The target, an HPt domain-containing protein: MSERQIDFDHLNKYVGGDVALTREIFGLFVHQTEMWGRGLDPASDDDVWESVTHSLKGSAKAVGAVNLATLCEAAEALVGDKRRMGARDVAVQNIEFAIEQIRTEIQRWEHAQSLKDLRGE

The starting binder, a nanobody of 118 residues: QVQLQESGGGLVQAGGSLRLSCAGSGRTDAILLNAWFRQAPGKEREFVSSITVATGRIVYRDSVKGRFTIARDNAANAVYLQMNSLKPEDTAVYYCAALDSDDFKFYWGQGTQVTVSS

Predicted starting complex, target first:
Amino acid sequence: MSERQIDFDHLNKYVGGDVALTREIFGLFVHQTEMWGRGLDPASDDDVWESVTHSLKGSAKAVGAVNLATLCEAAEALVGDKRRMGARDVAVQNIEFAIEQIRTEIQRWEHAQSLKDLRGE
Amino acid sequence: QVQLQESGGGLVQAGGSLRLSCAGSGRTDAILLNAWFRQAPGKEREFVSSITVATGRIVYRDSVKGRFTIARDNAANAVYLQMNSLKPEDTAVYYCAALDSDDFKFYWGQGTQVTVSS
């Protein structure tokens, strides 16, 4: 089985399978990751870095994306004495890749809904 | 954490109207979306309507479109549900909910009973 980035079982606890609400939540994720992703900069001051990674963690939890949430949690800690050379660069690469994987899953989900609409399902 | 309190429920005849209110208090600055859900006896809780705080984008359950209107007063941290043309099928406990950005959980009010008699 392929590994999914979105935990649909987690999501369905809140949305109850409602397609329109699910679509709204996915839109919130895309918007939040675009907004906060622009500020995801290894050179940022510690307070900016913490704020951006914290907000991305919230976005990850929005879609039940445990892997992205874990990456953001680990990145959030890269401040002060724990701000090691190159660690933030690696964190950014991993976070951006995980976000892209989730956006691809959202696009696939959207396409599946469109096919159901065309077939009258 | 945000705390929510519903009001405005009651008994109304079919075809009548009710206005539900939801007052938000506590930590309201991190709310992404407000929603109304309802639960009839013996049934699962179901989505009714939502409004996204940042954009004002509104979603309705199909069965309430044209009859129900959701609105948010940002200054008051309050959410409303205007329910017109009520039907016996609308009888349920109505819950106000808020989606919090920090922990991405829905926070719920205690619910307010709406009863529509024929």

The site is a largely helical surface where hydrophobic target residues, including Leu21, Ile25 and Leu28, lie beside polar ones such as Glu24 and Gln32. In the starting complex, the binder's CDR2 loop meets target Glu24 with a hydrogen bond from Thr52 and a salt bridge from Arg57, while its Val59 rests on target Ala20. Framework Phe47 covers target Asp18 and Leu21. In CDR3, Phe104 lies against target Ile25 and Ala62, and Phe106 against target Tyr14.

Residues are numbered sequentially along each chain, without an antibody numbering scheme. All structures and outcomes here are computed predictions, not experimental results. Each step mutates the template, meaning the best design so far.

The first step, Phe104Trp + Phe106Met, alters CDR3, and its predicted effect is to reduce binding. The phenylalanines sit against target Ile25, Ala62 and Tyr14, whereas the variant cannot be placed reliably on the target. Tryptophan may be too bulky, or methionine a poor substitute for a ring beside Tyr14, but the paired mutations cannot be judged separately. The starting design remains the template.

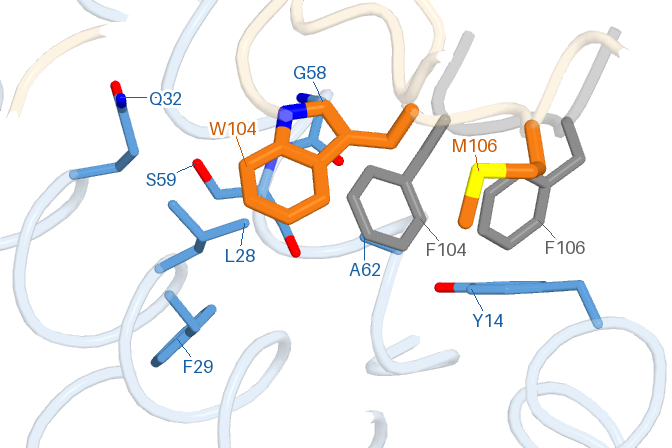
Phe104Trp + Phe106Met, with old side chains in gray, new ones in orange and target residues, including Tyr14, Phe29 and Ala62, in blue. The close-ups each come from a single predicted structure, whose polar contacts are dashed; the description keeps to bonds found in a majority of the models.

The Thr52Asn variant, changed in CDR2, gains predicted affinity. Both residues hydrogen-bond to target Glu24, but binder Leu33 now packs against that glutamate too. Asparagine carries its donor group farther from the backbone, which may let the neighboring loops settle more comfortably while preserving the bond. Asn52 enters the template.

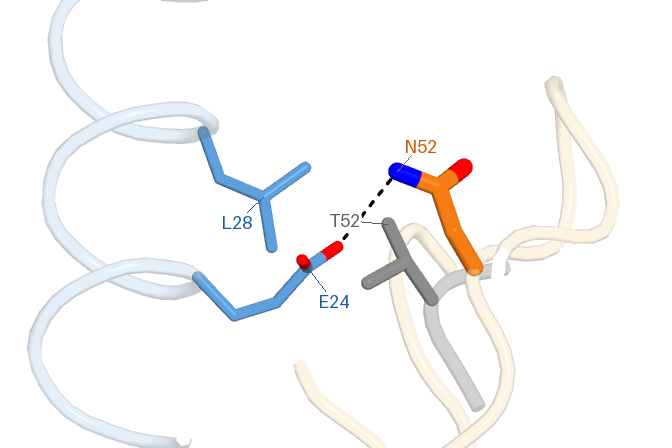
Thr52Asn beside target Glu24 and Leu28.

When Val59Thr + Phe104Met is modeled, the complex is stabilized. Threonine resembles valine in shape and keeps the contact with target Ala20. In the current template, Phe104 touches target Ile25, Leu28, Phe29, Gln32, Ser59 and Ala62. Methionine retains all but Ile25, and binder Leu33 loses a contact with target Leu28. A flexible side chain may fit this patch better than a rigid ring, although the contacts neither explain the gain nor assign it to one mutation. Both are carried forward.

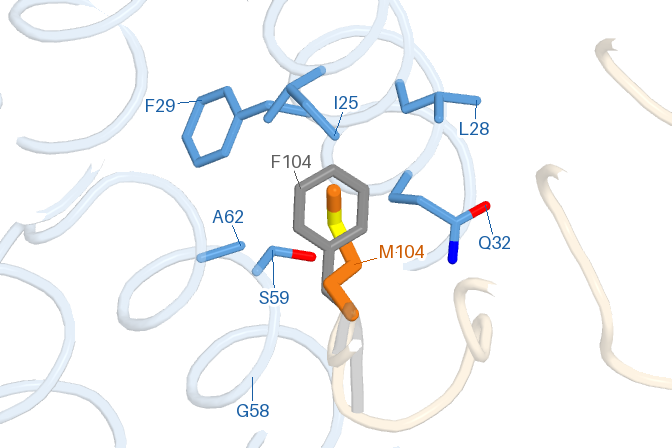
Phe104Met among target Ile25, Leu28, Phe29, Gln32, Ser59 and Ala62.

Placed in the template, Arg57Ser + Met104Phe appears unfavorable to predicted binding. Serine is short and uncharged, so the salt bridge to target Glu24 dwindles to a glancing contact. The restored phenylalanine regains target Ile25 but lacks methionine's contacts with Phe29 and Gln32. Either the lost charge pair or the altered packing could be responsible, and neither mutation is kept.

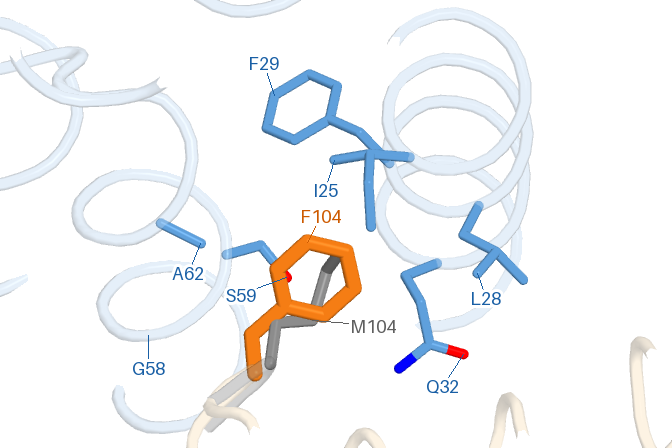
Met104Phe with target Ile25, Leu28, Phe29, Gln32, Ser59 and Ala62.

The computed effect of Arg57His + Phe106Trp is to weaken binding. Histidine, usually neutral, offers target Glu24 a hydrogen bond in place of the salt bridge. Tryptophan stays on target Tyr14 but loses the contact that Phe106 makes with Ile25 in this template. Binder Leu33 recovers target Leu28, evidently without making up the difference. The result again suggests a role for the charge at position 57 without isolating it, and the template stands.

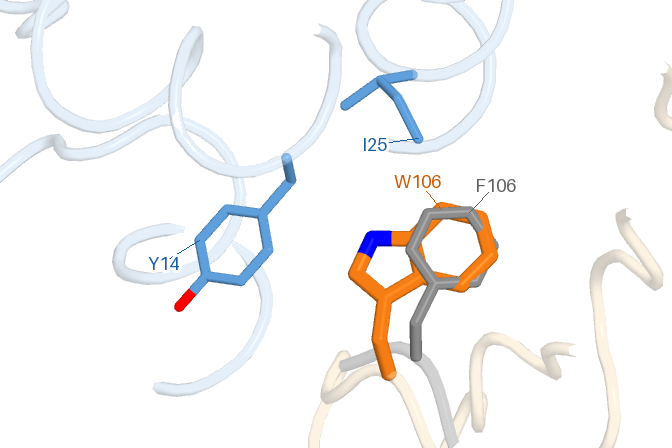
Phe106Trp next to target Tyr14 and Ile25.

The Ala30Gly variant roughly keeps its predicted affinity. This CDR1 position makes no lasting contact with the target as either residue, so removing the methyl group costs no interface packing. The template retains alanine.

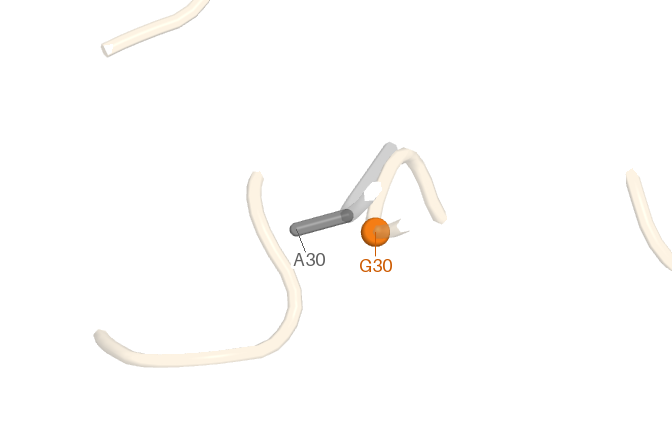
Ala30Gly, with no target residue near enough to be drawn.

When Asp102Ser is modeled in CDR3, the stability of the complex is essentially unaffected. Aspartate only grazes target Trp36 and Ser55, while the serine variant forms a backbone hydrogen bond with Ser55. A new bond need not bring a net gain, since polar groups give up interactions with water to make it. The template is unchanged.

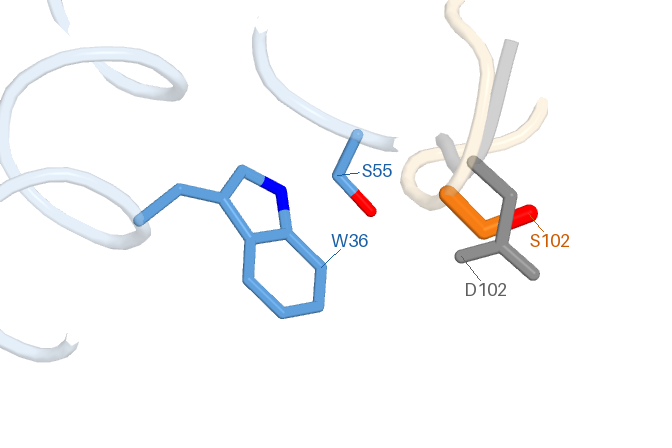
Asp102Ser near target Trp36 and Ser55.

Asn52Tyr appears strongly unfavorable to predicted binding. The template's asparagine hydrogen-bonds to target Glu24, but with tyrosine no dependable binding arrangement emerges. Tyrosine can also donate a hydrogen bond, so its size is the likelier problem: threonine and asparagine both fit where a long aromatic side chain apparently does not. Asn52 stays.

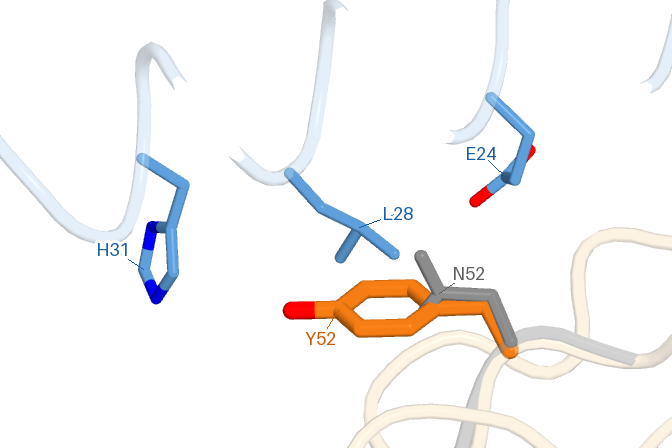
Asn52Tyr laid onto the template's pose, with target Glu24, Leu28 and His31.

What Asp100Arg + Asp102Ser does to predicted binding is improve it. Ser102 again makes its backbone hydrogen bond with target Ser55, and binder Ser101 gains a hydrogen bond to target Gln32. Because Asp102Ser alone is neutral in the same template, the gain points to Asp100Arg, by itself or in concert with the serine.

Position 100 has no persistent target contact before or after, so its influence is presumably indirect. Arginine may adjust the shape of CDR3, or a more positive loop may suit a target that is acidic overall. Both mutations join the template.

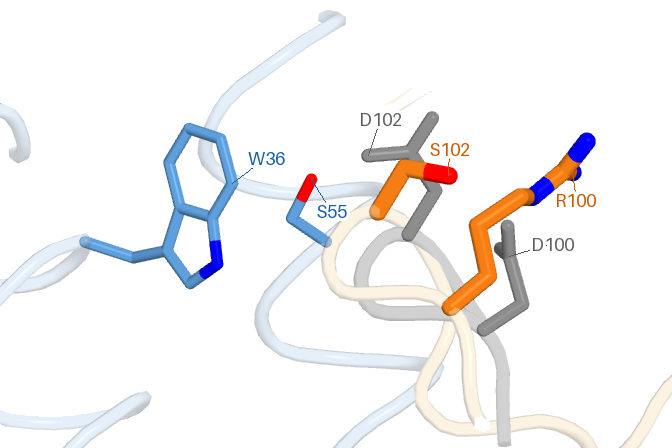
Asp100Arg + Asp102Ser, with target Trp36 and Ser55.

The Leu32Met + Leu99Pro variant loses much of its predicted affinity. In the template, Leu32 of CDR1 rests on target Leu28 and Gln32, and Leu99 of CDR3 brushes target Ile25 and Leu28. The variant has no well-defined placement. Proline restricts the backbone and removes an amide hydrogen, so it could distort CDR3, though the methionine may contribute as well. Both are discarded.

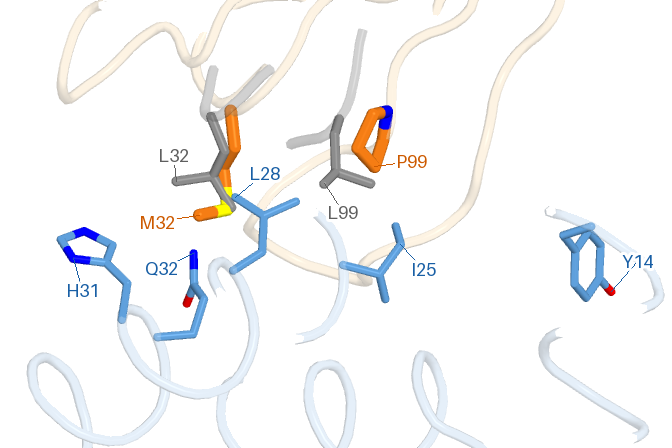
Leu32Met + Leu99Pro, with target Tyr14, Ile25, Leu28, His31 and Gln32.

When Leu33Phe + Arg57Tyr is modeled, the complex is greatly destabilized. Both original residues engage target Glu24, Leu33 of CDR1 through packing and Arg57 through its charge, and after their replacement the binder's position becomes uncertain. Crowding by the rings and loss of the salt bridge are both plausible causes. The template keeps leucine and arginine.

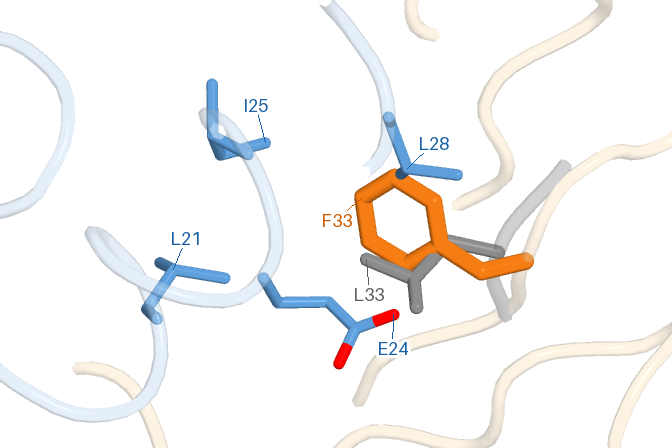
Leu33Phe superimposed on the template's pose, beside target Leu21, Glu24, Ile25 and Leu28.

On its own, Leu32Ile seems unfavorable to modeled binding. Isoleucine touches target Leu28 and Gln32 just as leucine does, so the contacts do not explain the loss. The two are isomers, and moving the branch next to the backbone may subtly worsen the fit or the loop conformation. Even a conservative exchange can carry a cost, and Leu32 is retained.

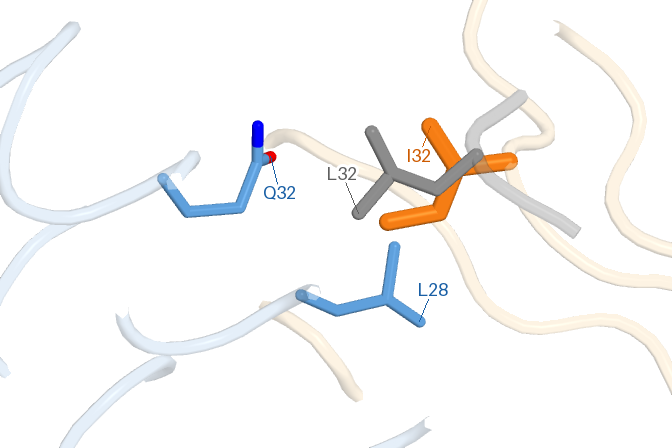
Leu32Ile against target Leu28 and Gln32.

The predicted effect of Leu33Asn + Ser102Ile is a sharp reduction in binding. In the template, these positions supply packing against target Glu24 and a backbone hydrogen bond with target Ser55, but the variant's pose is too uncertain to assign contacts. Putting a polar amide at a packing position and a branched hydrocarbon at a polar one could disturb either side of the interface. Neither mutation is adopted.

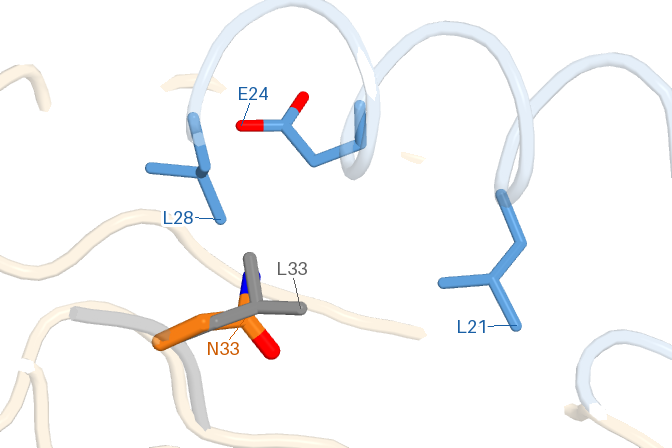
Leu33Asn laid onto the template's pose, near target Leu21, Glu24 and Leu28.

The Leu33Val + Ser102His variant also suffers a large loss of predicted affinity. The same contacts with target Glu24 and Ser55 are at stake, and again no reliable complex emerges. Valine is hydrophobic but may be too short to replace leucine, while histidine may be too large for serine's place. Since both positions change, the cause stays unresolved, and the template is left as it is.

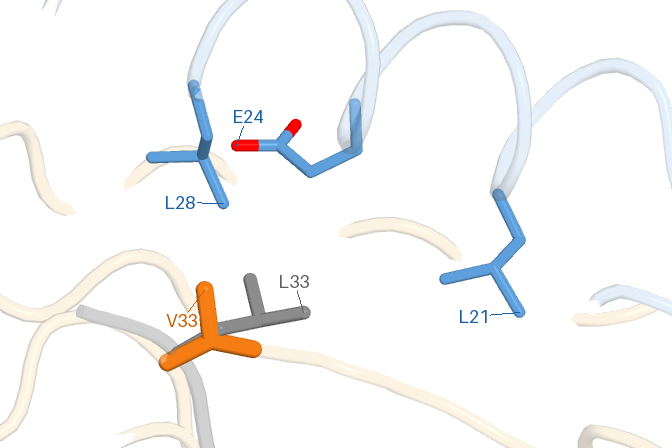
Leu33Val overlaid on the template's pose, with target Leu21, Glu24 and Leu28.

When Met104Ser is modeled, the complex is severely destabilized. Methionine spans target Leu28, Phe29, Gln32, Ser59 and Ala62, whereas the serine variant finds no convincing position on the target. Here a single mutation accounts for the result. A small hydroxyl side chain probably leaves this largely nonpolar patch unfilled, where methionine or phenylalanine can cover it. Met104 remains.

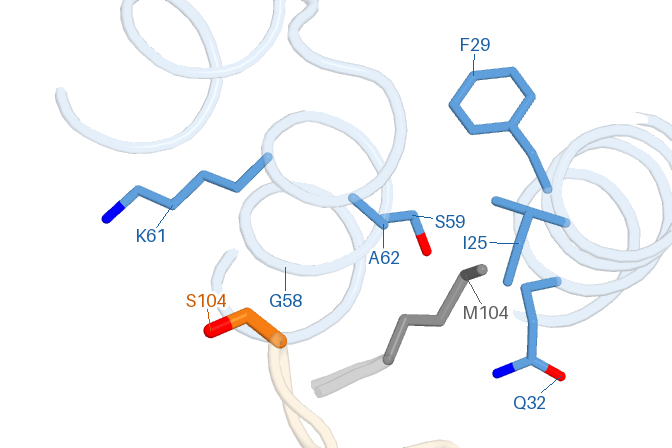
Met104Ser laid onto the template's pose, among target Ile25, Phe29, Gln32, Ser59 and Ala62.

Introduced together, Ala30Gly + Leu99Met appear favorable to predicted binding. Position 30 still makes no stable target contact. Met99, however, packs against target Ile25, which leucine only skims, and binder Leu33 gains a contact with target Leu28. Ala30Gly is neutral in an earlier template, so the likelier source of the gain is methionine, whose unbranched chain can reach farther toward the hydrophobic face of the helix. Both mutations are carried forward.

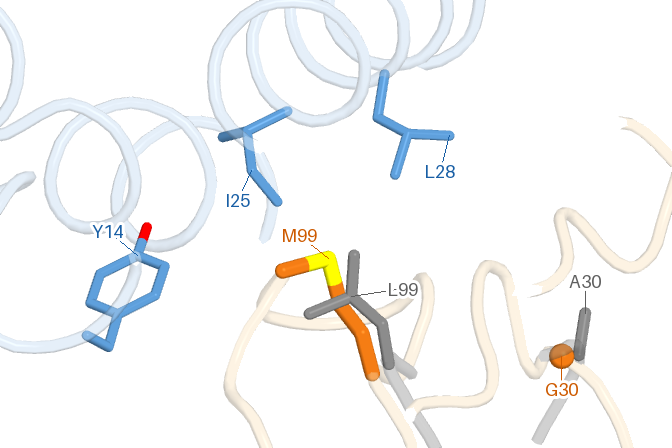
Ala30Gly + Leu99Met, with target Tyr14, Ile25 and Leu28.

The computed effect of Ser50Gly + Ser101Arg is to reduce binding greatly. Glycine in CDR2 gives up only a marginal contact with target Leu21, and Arg101 hydrogen-bonds to target Gln32 as serine does, backbone bond included. The contacts therefore do not account for so large a loss. Added flexibility at position 50 or bulk at 101 might, and neither mutation is kept.

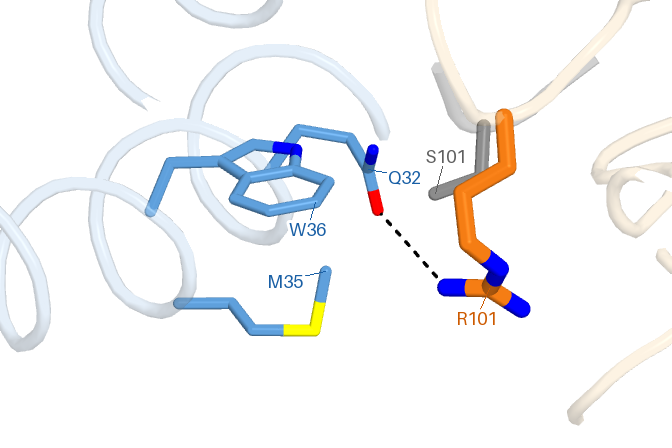
Ser101Arg beside target Gln32, Met35 and Trp36.

The best design overall carries Ala30Gly + Thr52Asn + Val59Thr + Leu99Met + Asp100Arg + Asp102Ser + Phe104Met. It is predicted to bind far better than the starting nanobody, and its interface is modeled with confidence.

Its sequence is: QVQLQESGGGLVQAGGSLRLSCAGSGRTDGILLNAWFRQAPGKEREFVSSINVATGRITYRDSVKGRFTIARDNAANAVYLQMNSLKPEDTAVYYCAAMRSSDMKFYWGQGTQVTVSS

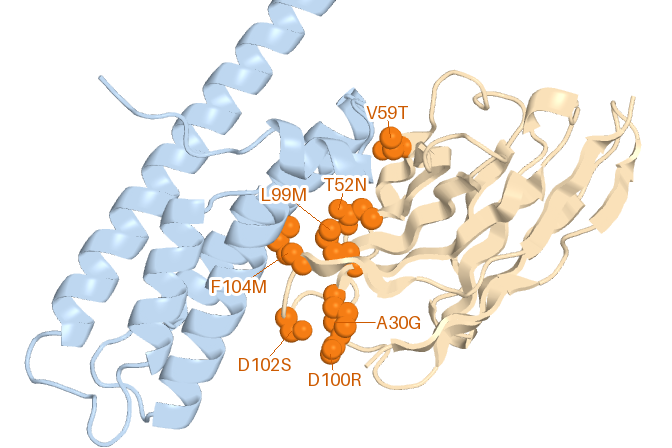
The whole final complex, with the target in pale blue, the binder in pale orange and the side chains that differ from the start as orange spheres.

For this target, the predictions favor a binder that covers the hydrophobic helical surface with closely fitted side chains. Binder Met104 occupies the patch around target Leu28, Phe29 and Ala62, and Met99 reaches target Ile25. In CDR1, Leu32 and Leu33 both meet target Leu28, with leucine preferred to isoleucine at position 32. Aromatic residues complete the cover, with framework Phe37 and Phe47 on target Leu21 and binder Phe106 on target Tyr14, while the binder's small Thr59 rests on target Ala20.

Around that packing, the favored design supplies partners for the target's polar groups: binder Asn52 and the positive Arg57 for Glu24, and binder Ser101 and Ser102 for Gln32 and Ser55, respectively. Alongside Ser102, arginine is preferred to aspartate at position 100, despite making no steady contact.

The clearest things to avoid in the binder are a bulky ring at position 52 and a small polar residue at 104. The predictions also discourage replacing Leu33, Arg57 or Phe106, and introducing glycine at 50, proline at 99, larger side chains at 101 or 102, or tryptophan at 104, although each of these cautions rests on paired mutations.